# An antibody Fv against the GspE N-terminal domain

The target was a Spirochaetota protein containing a type II secretion system GspE N-terminal domain.

Target sequence: MGSTAKPTERIGEFLVRIGALTSVQADEVLAAQRKQPGKLFGELAIELGFINDEAVNRYLEAKDKGENLNNG

Starting Fv, numbered sequentially along each chain: VH: QVQLQESGPGLVKPSETLSVTCTVSGGSIDFDYYALGWIRQPPGKGLEWIGSIYHGGSTYYNPSLKSRVTISVDTSKNQFSLKLSSVTAADTAVYYCARITMYVKLREPITYNLVISHWGQGTLVTVSS VL: DIQMTQSPSTLSASVGDSVTITCRASQSIDDELAWYQQKPGKAPKLLIYKASTLGSGVPSRFSGSGSGTEFTLTISSLQPDDFATYYCQQSDGGILTFGQGTKLEIK

Here is the predicted structure of the unmutated complex.
Amino acid sequence: MGSTAKPTERIGEFLVRIGALTSVQADEVLAAQRKQPGKLFGELAIELGFINDEAVNRYLEAKDKGENLNNG
Amino acid sequence: QVQLQESGPGLVKPSETLSVTCTVSGGSIDFDYYALGWIRQPPGKGLEWIGSIYHGGSTYYNPSLKSRVTISVDTSKNQFSLKLSSVTAADTAVYYCARITMYVKLREPITYNLVISHWGQGTLVTVSS
Amino acid sequence: DIQMTQSPSTLSASVGDSVTITCRASQSIDDELAWYQQKPGKAPKLLIYKASTLGSGVPSRFSGSGSGTEFTLTISSLQPDDFATYYCQQSDGGILTFGQGTKLEIK
Repeated sequence: MGSTAKPTERIGEFLVRIGALTSVQADEVLAAQRKQPGKLFGELAIELGFINDEAVNRYLEAKDKGENLNNG
Repeated sequence: QVQLQESGPGLVKPSETLSVTCTVSGGSIDFDYYALGWIRQPPGKGLEWIGSIYHGGSTYYNPSLKSRVTISVDTSKNQFSLKLSSVTAADTAVYYCARITMYVKLREPITYNLVISHWGQGTLVTVSS
Repeated sequence: DIQMTQSPSTLSASVGDSVTITCRASQSIDDELAWYQQKPGKAPKLLIYKASTLGSGVPSRFSGSGSGTEFTLTISSLQPDDFATYYCQQSDGGILTFGQGTKLEIK
């Protein structure tokens, strides 16, 4: 359930949905990203101390599972 | 389902530029933790990574090919392309495009474990007079 | 430059056997190793990443282990579909390097 990402789900949306970020934290990451547009959401969230590498990789693994479920 | 498909001329003359295009379907080109890459395989031989392009346009190339390789992206066509200049018979190979997942490895500094999660079907390009 | 060496180069086995393929890195790559399967005339397919994590849809008879410089791919209870060529791959420094391949043939 929470280990599967929808095809169009962005990393911030996934992490809030599974409880790894709060909505406030996600907004702070987005604000930081507007200041540093060359950095990815997950990189900034790690740098701000909100998540670790495991959270980002969980999203990527969940996205992979979601793509395979759609394929059958 | 994201799918990748190569297209190219099949035959290229020595000293000319080899050009292959990859069309992505089933989703838009996405650089959020993905790179786009090219791998080749001479007939009966092993796999050789050619290069990759990352978010922001950064490129990394196989050092043995670096001077001859250009990778570019056209997001409006959902395509990315390989150009390999000054080809010889040694460049005859099946050319694969790829989507490469960038798994986060370290937090400070952040680095990536690069894994080819999706491969195109491959297209043979022959270099011959 | 990191070199990846696979052994054996060719392996003969029967349906139902268990086999092990080894991949050796010239310097430590931690767990940054992937395994791919390639059948004749087909593109490679991801089997294992991060040394031991199964790719999506990969049968559990495939398993990977190792860290540092020594890695193994084990295929238990071989099926006809498993006779193929296997490649390991590392990605240290943003450079992707493949082993030379191991061809698994039916005995």

All structures and binding changes here were computed from modelled interfaces, not measured.

## The heavy-chain loops

Step 1 replaced D to N at position H:30, Y to F at H:33 and R to G at H:107 (H: and L: mark the binder's heavy and light chains; target residues have no prefix). For this variant, predicted affinity declined sharply. H:D30 had paired with K63, H:Y33 had hydrogen-bonded to the G42 and E43 backbone, and H:R107 had rested on I46. Two charges and a hydroxyl went together, and no reliable pose remained.

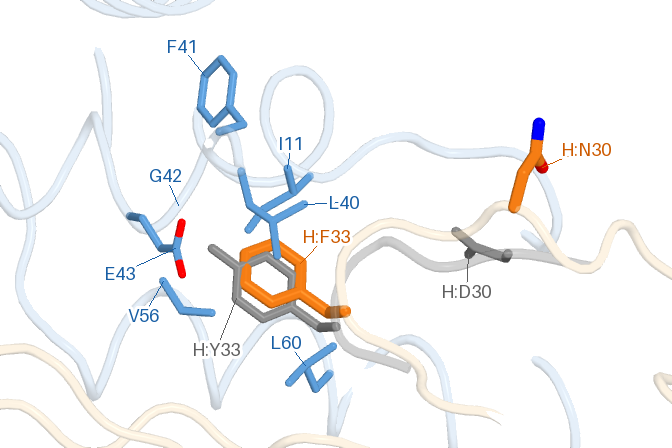
Y to F at H:33 and D to N at H:30, overlaid on the earlier pose near G42 and E43, with old side chains gray, new ones orange and target residues blue. In every panel, a dashed line is a polar contact in that particular model; the text follows the consensus of the predictions, so the two can differ.

Step 2 combined H to Q at H:55, R to H at H:99 and V to Q at H:104. I read these as a predicted loss for binding. The original residues had met L40, E67, and D53 and V56, respectively. Polar glutamine may have suited V56 poorly, but the variant's placement was uncertain.

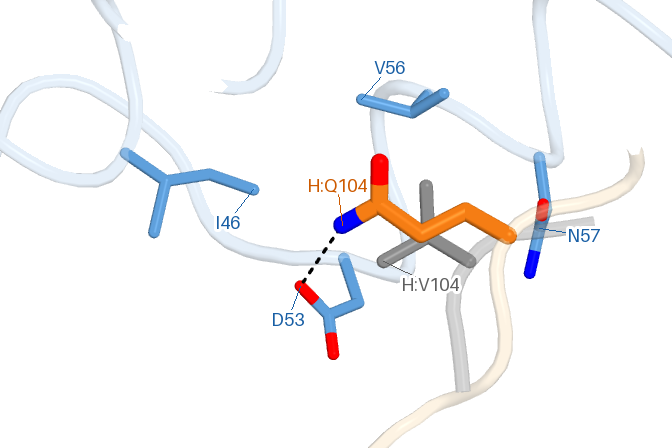
V to Q at H:104, beside V56 and N57.

Step 3 paired Y to H at H:33 with E to R at H:108. In summary, it was a predicted improvement, and became the baseline. The smaller ring kept L40, V56, L60 and the G42 backbone bond, giving up the E43 bond but settling against G42. H:Y34 also reached L60, and H:H55 reached G38. Position H:108 made no steady contact either way, though its charge reversal could have contributed.

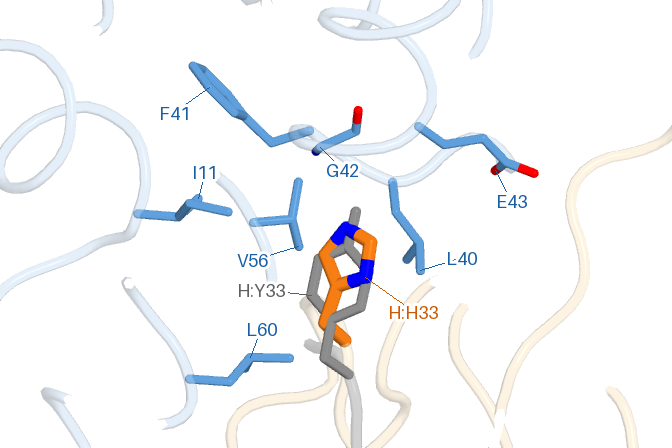
Y to H at H:33, among L40, G42, V56 and L60.

## Around target F41 and E43

Step 4 made D to S at H:32 and Y to L at H:112. Here modelled binding dropped steeply. H:D32 had hydrogen-bonded to the F41 backbone and H:Y112 to E43. Serine is shorter and leucine has no hydroxyl, so both bonds were plausibly at risk; no dependable pose emerged.

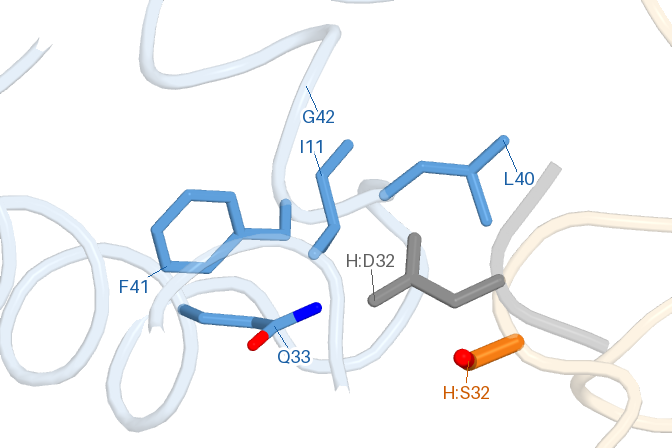
D to S at H:32, overlaid on the earlier pose near F41.

Step 5 introduced D to L at H:32 and Y to H at H:34. The complex was predicted to bind far less tightly than the baseline. Leucine's side chain could not bond to the F41 backbone, and histidine offered L60 less surface than tyrosine had. Without a firm pose, both explanations remained guesses.

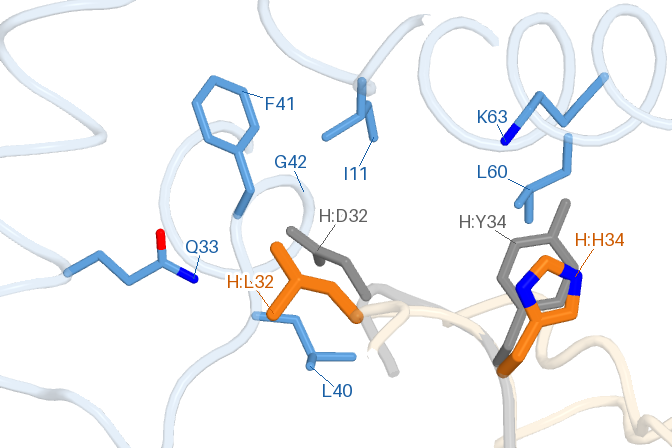
D to L at H:32 and Y to H at H:34, overlaid on the earlier pose near F41 and L60.

## The target helix from D53 to N68 and its neighbours

Step 6 tried R to D at H:99 and S to G at L:56. With these, affinity was expected to fall greatly. L:S56 had only grazed D64 and N68, whereas H:R99 had formed a salt bridge with E67. An acid facing that acid may have been repelled, although the pose was unresolved.

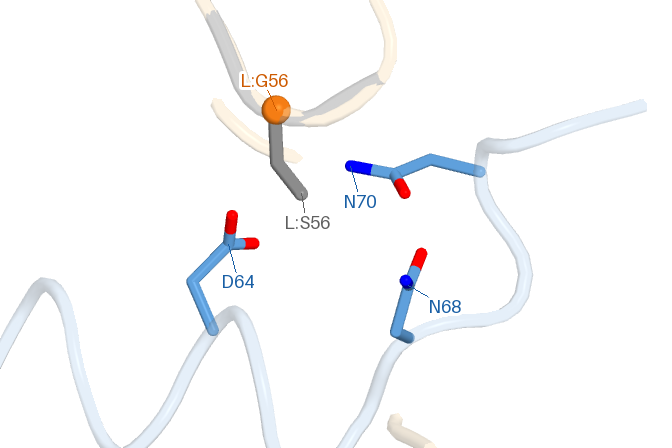
S to G at L:56, overlaid on the earlier pose near D64 and N68.

Step 7 made D to W at H:32 and Y to R at H:103. Computed affinity declined heavily, with no trustworthy pose. Bulky tryptophan may have crowded the F41 backbone, while flexible arginine replaced a ring that had lain on N57 and L60.

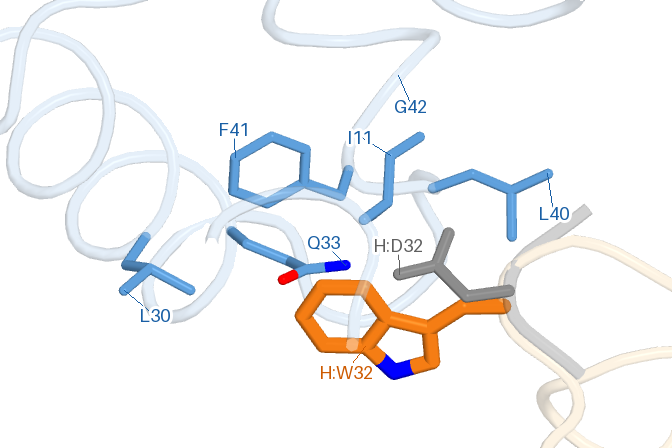
D to W at H:32, overlaid on the earlier pose near Q33 and F41.

Step 8 combined D to I at H:32, H to E at H:33 and H to Y at H:118. To my eye, this was a major predicted loss. H:H118 had merely brushed D64 and E67. The likelier causes were losing the F41 bond and putting a charge among L40, V56 and L60, but the model found no convincing placement.

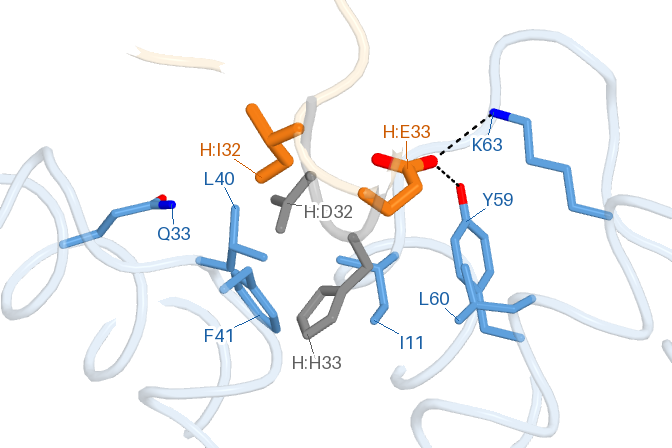
H to E at H:33 and D to I at H:32, near L40, F41 and L60.

Step 9 made H to Y at H:33 and V to I at H:104. The verdict was a predicted setback. Isoleucine kept valine's contacts. Tyrosine reached I11 but no longer packed against G42, and the contacts of H:Y34 with L60 and H:H55 with G38 vanished. This mirrored step 3, suggesting that the smaller ring let its neighbours approach.

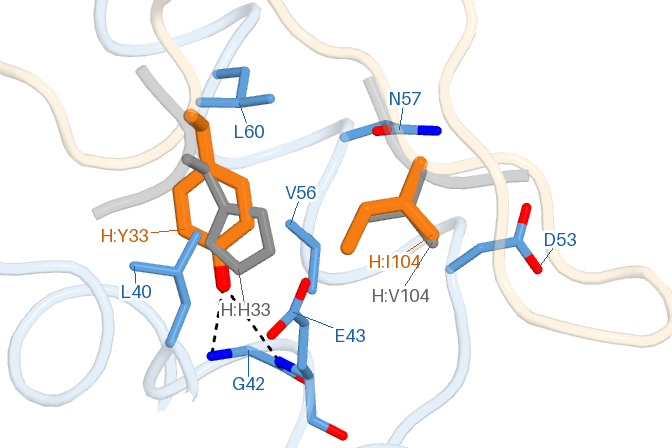
H to Y at H:33 and V to I at H:104, near G42, V56 and L60.

Step 10 paired Y to H at H:103 with Y to L at H:112. Here predicted binding fell a long way, and the pose was indeterminate. Less ring surface for N57 and L60, no hydroxyl for E43, or both could have been responsible.

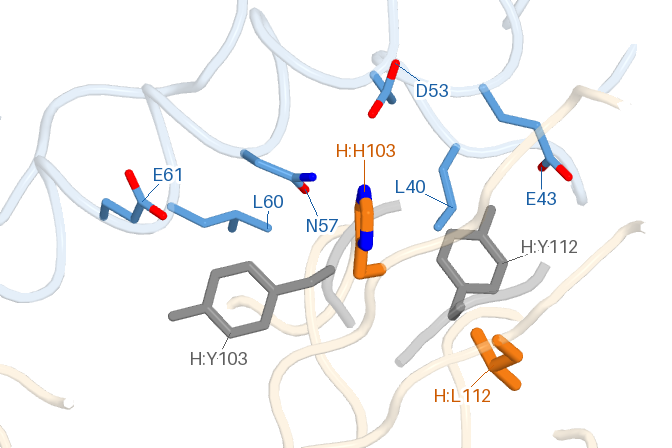
Y to H at H:103 and Y to L at H:112, overlaid on the earlier pose near E43, N57 and L60.

Step 11 introduced Y to F at H:112 and Y to M at framework position L:49. The modelled complex bound much less tightly than the baseline. These tyrosines had hydrogen-bonded to E43 and E61, respectively, and neither replacement could. No clear pose was available to separate their effects.

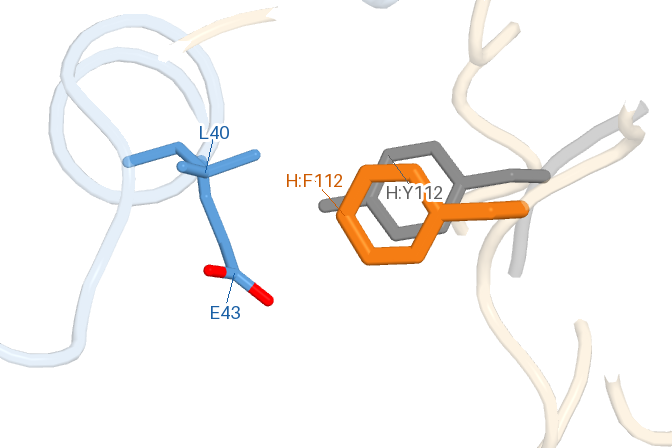
Y to F at H:112, overlaid on the earlier pose near L40 and E43.

Step 12 tried Y to S at H:103, Y to H at L:49 and S to N at L:56. Carrying these, the binder was expected to lose much affinity. Its placement was unreliable, but serine probably left N57 and L60 uncovered, and histidine may have fallen short of E61.

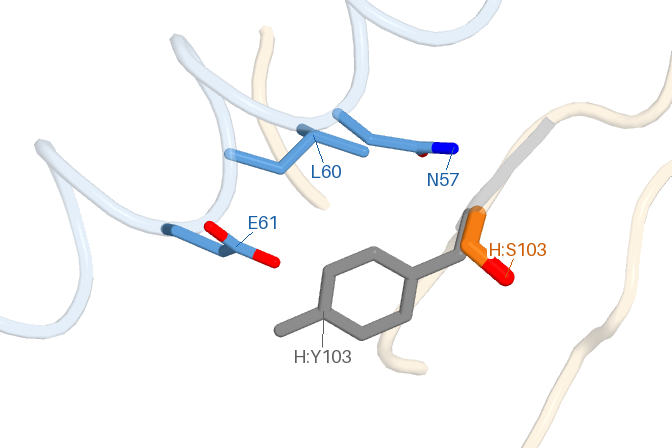
Y to S at H:103, beside N57, L60 and E61.

Step 13 combined Y to K at H:103, K to S at H:105 and S to F at L:56. Predicted affinity declined severely, without a settled pose. H:K105, near D53, and L:S56 had made only glancing contact, so I suspected the missing ring over N57 and L60.

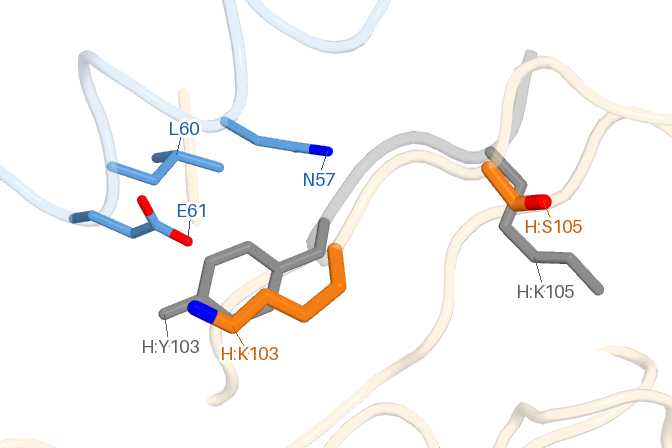
Y to K at H:103 and K to S at H:105, overlaid on the earlier pose near N57 and L60.

## The target's N-terminal loop and the rim

Step 14 made F to Y at H:31, R to Y at H:99 and S to R at H:117. I counted this a predicted gain, and it became the baseline. Where phenylalanine had skimmed L40, H:Y31 bonded to the P7 backbone and lay against T8, R10 and K63. H:R117 formed a new salt bridge with D64, and H:D32 added a Q33 hydrogen bond and packing on L40 and F41. Together these apparently outweighed losing the bridge from H:99 to E67 and the contact of H:H55 with G38.

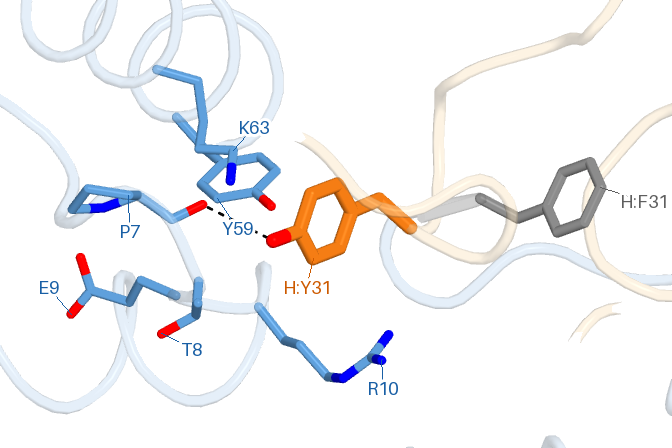
F to Y at H:31 near P7, T8, R10 and K63, with the old binder overlaid on the new pose.

Step 15 introduced D to L at H:30, T to A at H:101 and Y to S at H:103. In short, it was a large predicted setback, with no credible pose. Leucine could not keep the salt bridge H:D30 had by then formed with R10, and the other replacements shrank side chains that had covered L60.

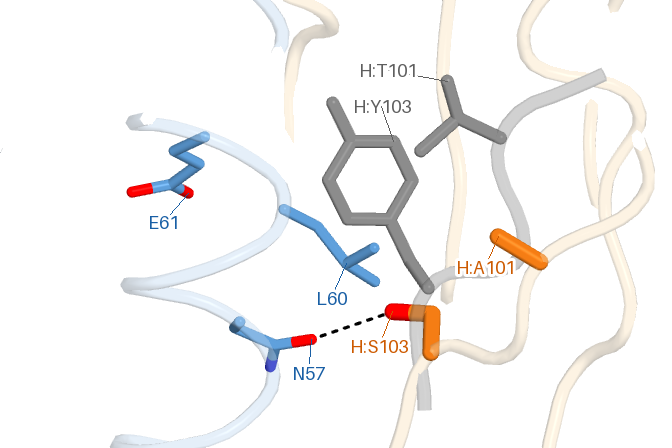
Y to S at H:103 and T to A at H:101, near L60.

Step 16 combined D to F at H:30, Y to D at H:31 and S to Y at L:56. Here computed binding weakened. H:F30 scarcely reached R10. H:D31 bridged to R10 and K63 but gave up the P7 bond and ring packing, apparently a poor exchange. L:Y56 traded a hydrogen bond to N68 for packing on K65, N68 and L69, and H:Q1 lost its bond to N71.

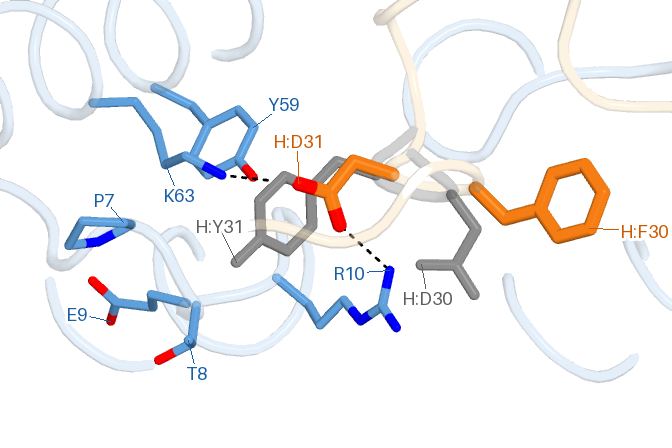
Y to D at H:31 and D to F at H:30, near P7, R10 and K63.

Step 17 made H to Y at H:33, L to R at H:106 and R to S at H:117. This complex was predicted to bind far more weakly than the baseline. H:R106 lost leucine's contacts with I46 and D53, and H:S117 lost D64. H:Y33 reached I11 and Y59, but the pose shifted: H:Y31 left T8 and R10, and H:D30 switched from R10 to K63.

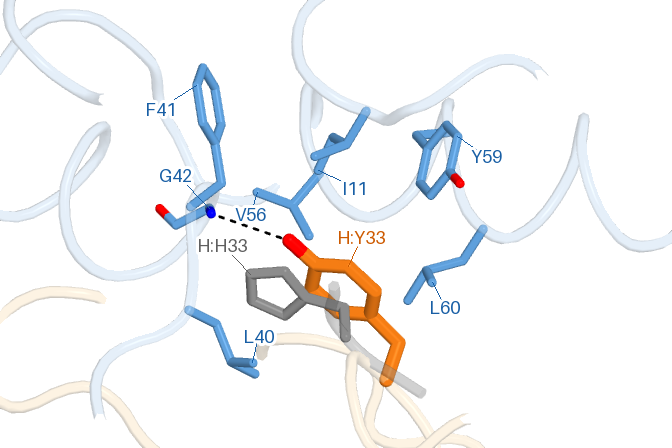
H to Y at H:33, among I11, L40, Y59 and L60.

Step 18 paired L to Q at H:106 with S to Y at L:56. With these, affinity was expected to rise, and both were kept. Glutamine retained I46 and D53, reached N52 and added hydrogen bonds with D53 involving each partner's backbone, which seemed to suit this partly polar edge. L:Y56 packed on N68 without serine's hydrogen bond. Neither replacement was tested alone.

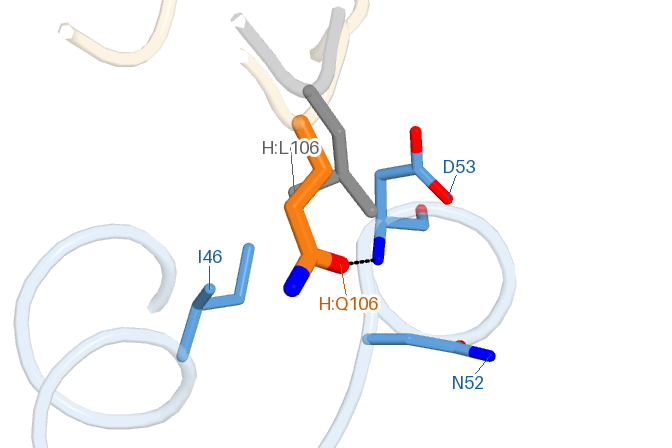
L to Q at H:106, beside I46, N52 and D53.

## The whole interface

The best design carried the replacements from steps 3, 14 and 18. It had a confidently modelled interface and far better predicted binding than the start.

Final Fv: VH: QVQLQESGPGLVKPSETLSVTCTVSGGSIDYDHYALGWIRQPPGKGLEWIGSIYHGGSTYYNPSLKSRVTISVDTSKNQFSLKLSSVTAADTAVYYCAYITMYVKQRRPITYNLVIRHWGQGTLVTVSS VL: DIQMTQSPSTLSASVGDSVTITCRASQSIDDELAWYQQKPGKAPKLLIYKASTLGYGVPSRFSGSGSGTEFTLTISSLQPDDFATYYCQQSDGGILTFGQGTKLEIK

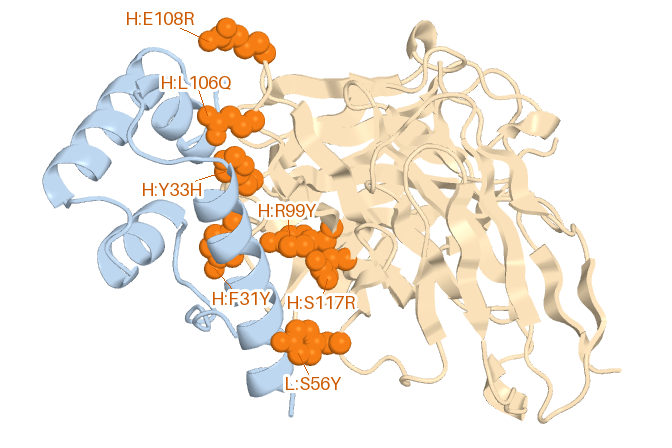
The final complex, with the target pale blue, the binder pale orange and side chains that differ from the start as orange spheres.

Because replacements came in groups, preferences at single positions remained inferences. At the centre, the predictions favored covering L40, V56 and L60 with histidine at H:33, tyrosines at H:34 and H:103, and compact H:T101 and H:V104. They also favored partners for exposed target backbone: H:Y31 for P7, H:D32 for F41, H:H33 for G42 and H:Q106 for D53.

Around that centre, they favored complementing the target's charges, with H:D30 at R10, H:R117 at D64, and the hydroxyls of H:Y112 and L:Y49 at E43 and E61. The bridge from H:99 to E67 appeared dispensable, at least alongside the gains of step 14.

The predictions argued against an acid at H:33 or H:99, restoring tyrosine at H:33, and replacing H:D32, H:Y103, H:Y112 or L:Y49. Every variant that altered one of those last four fared far worse in the model.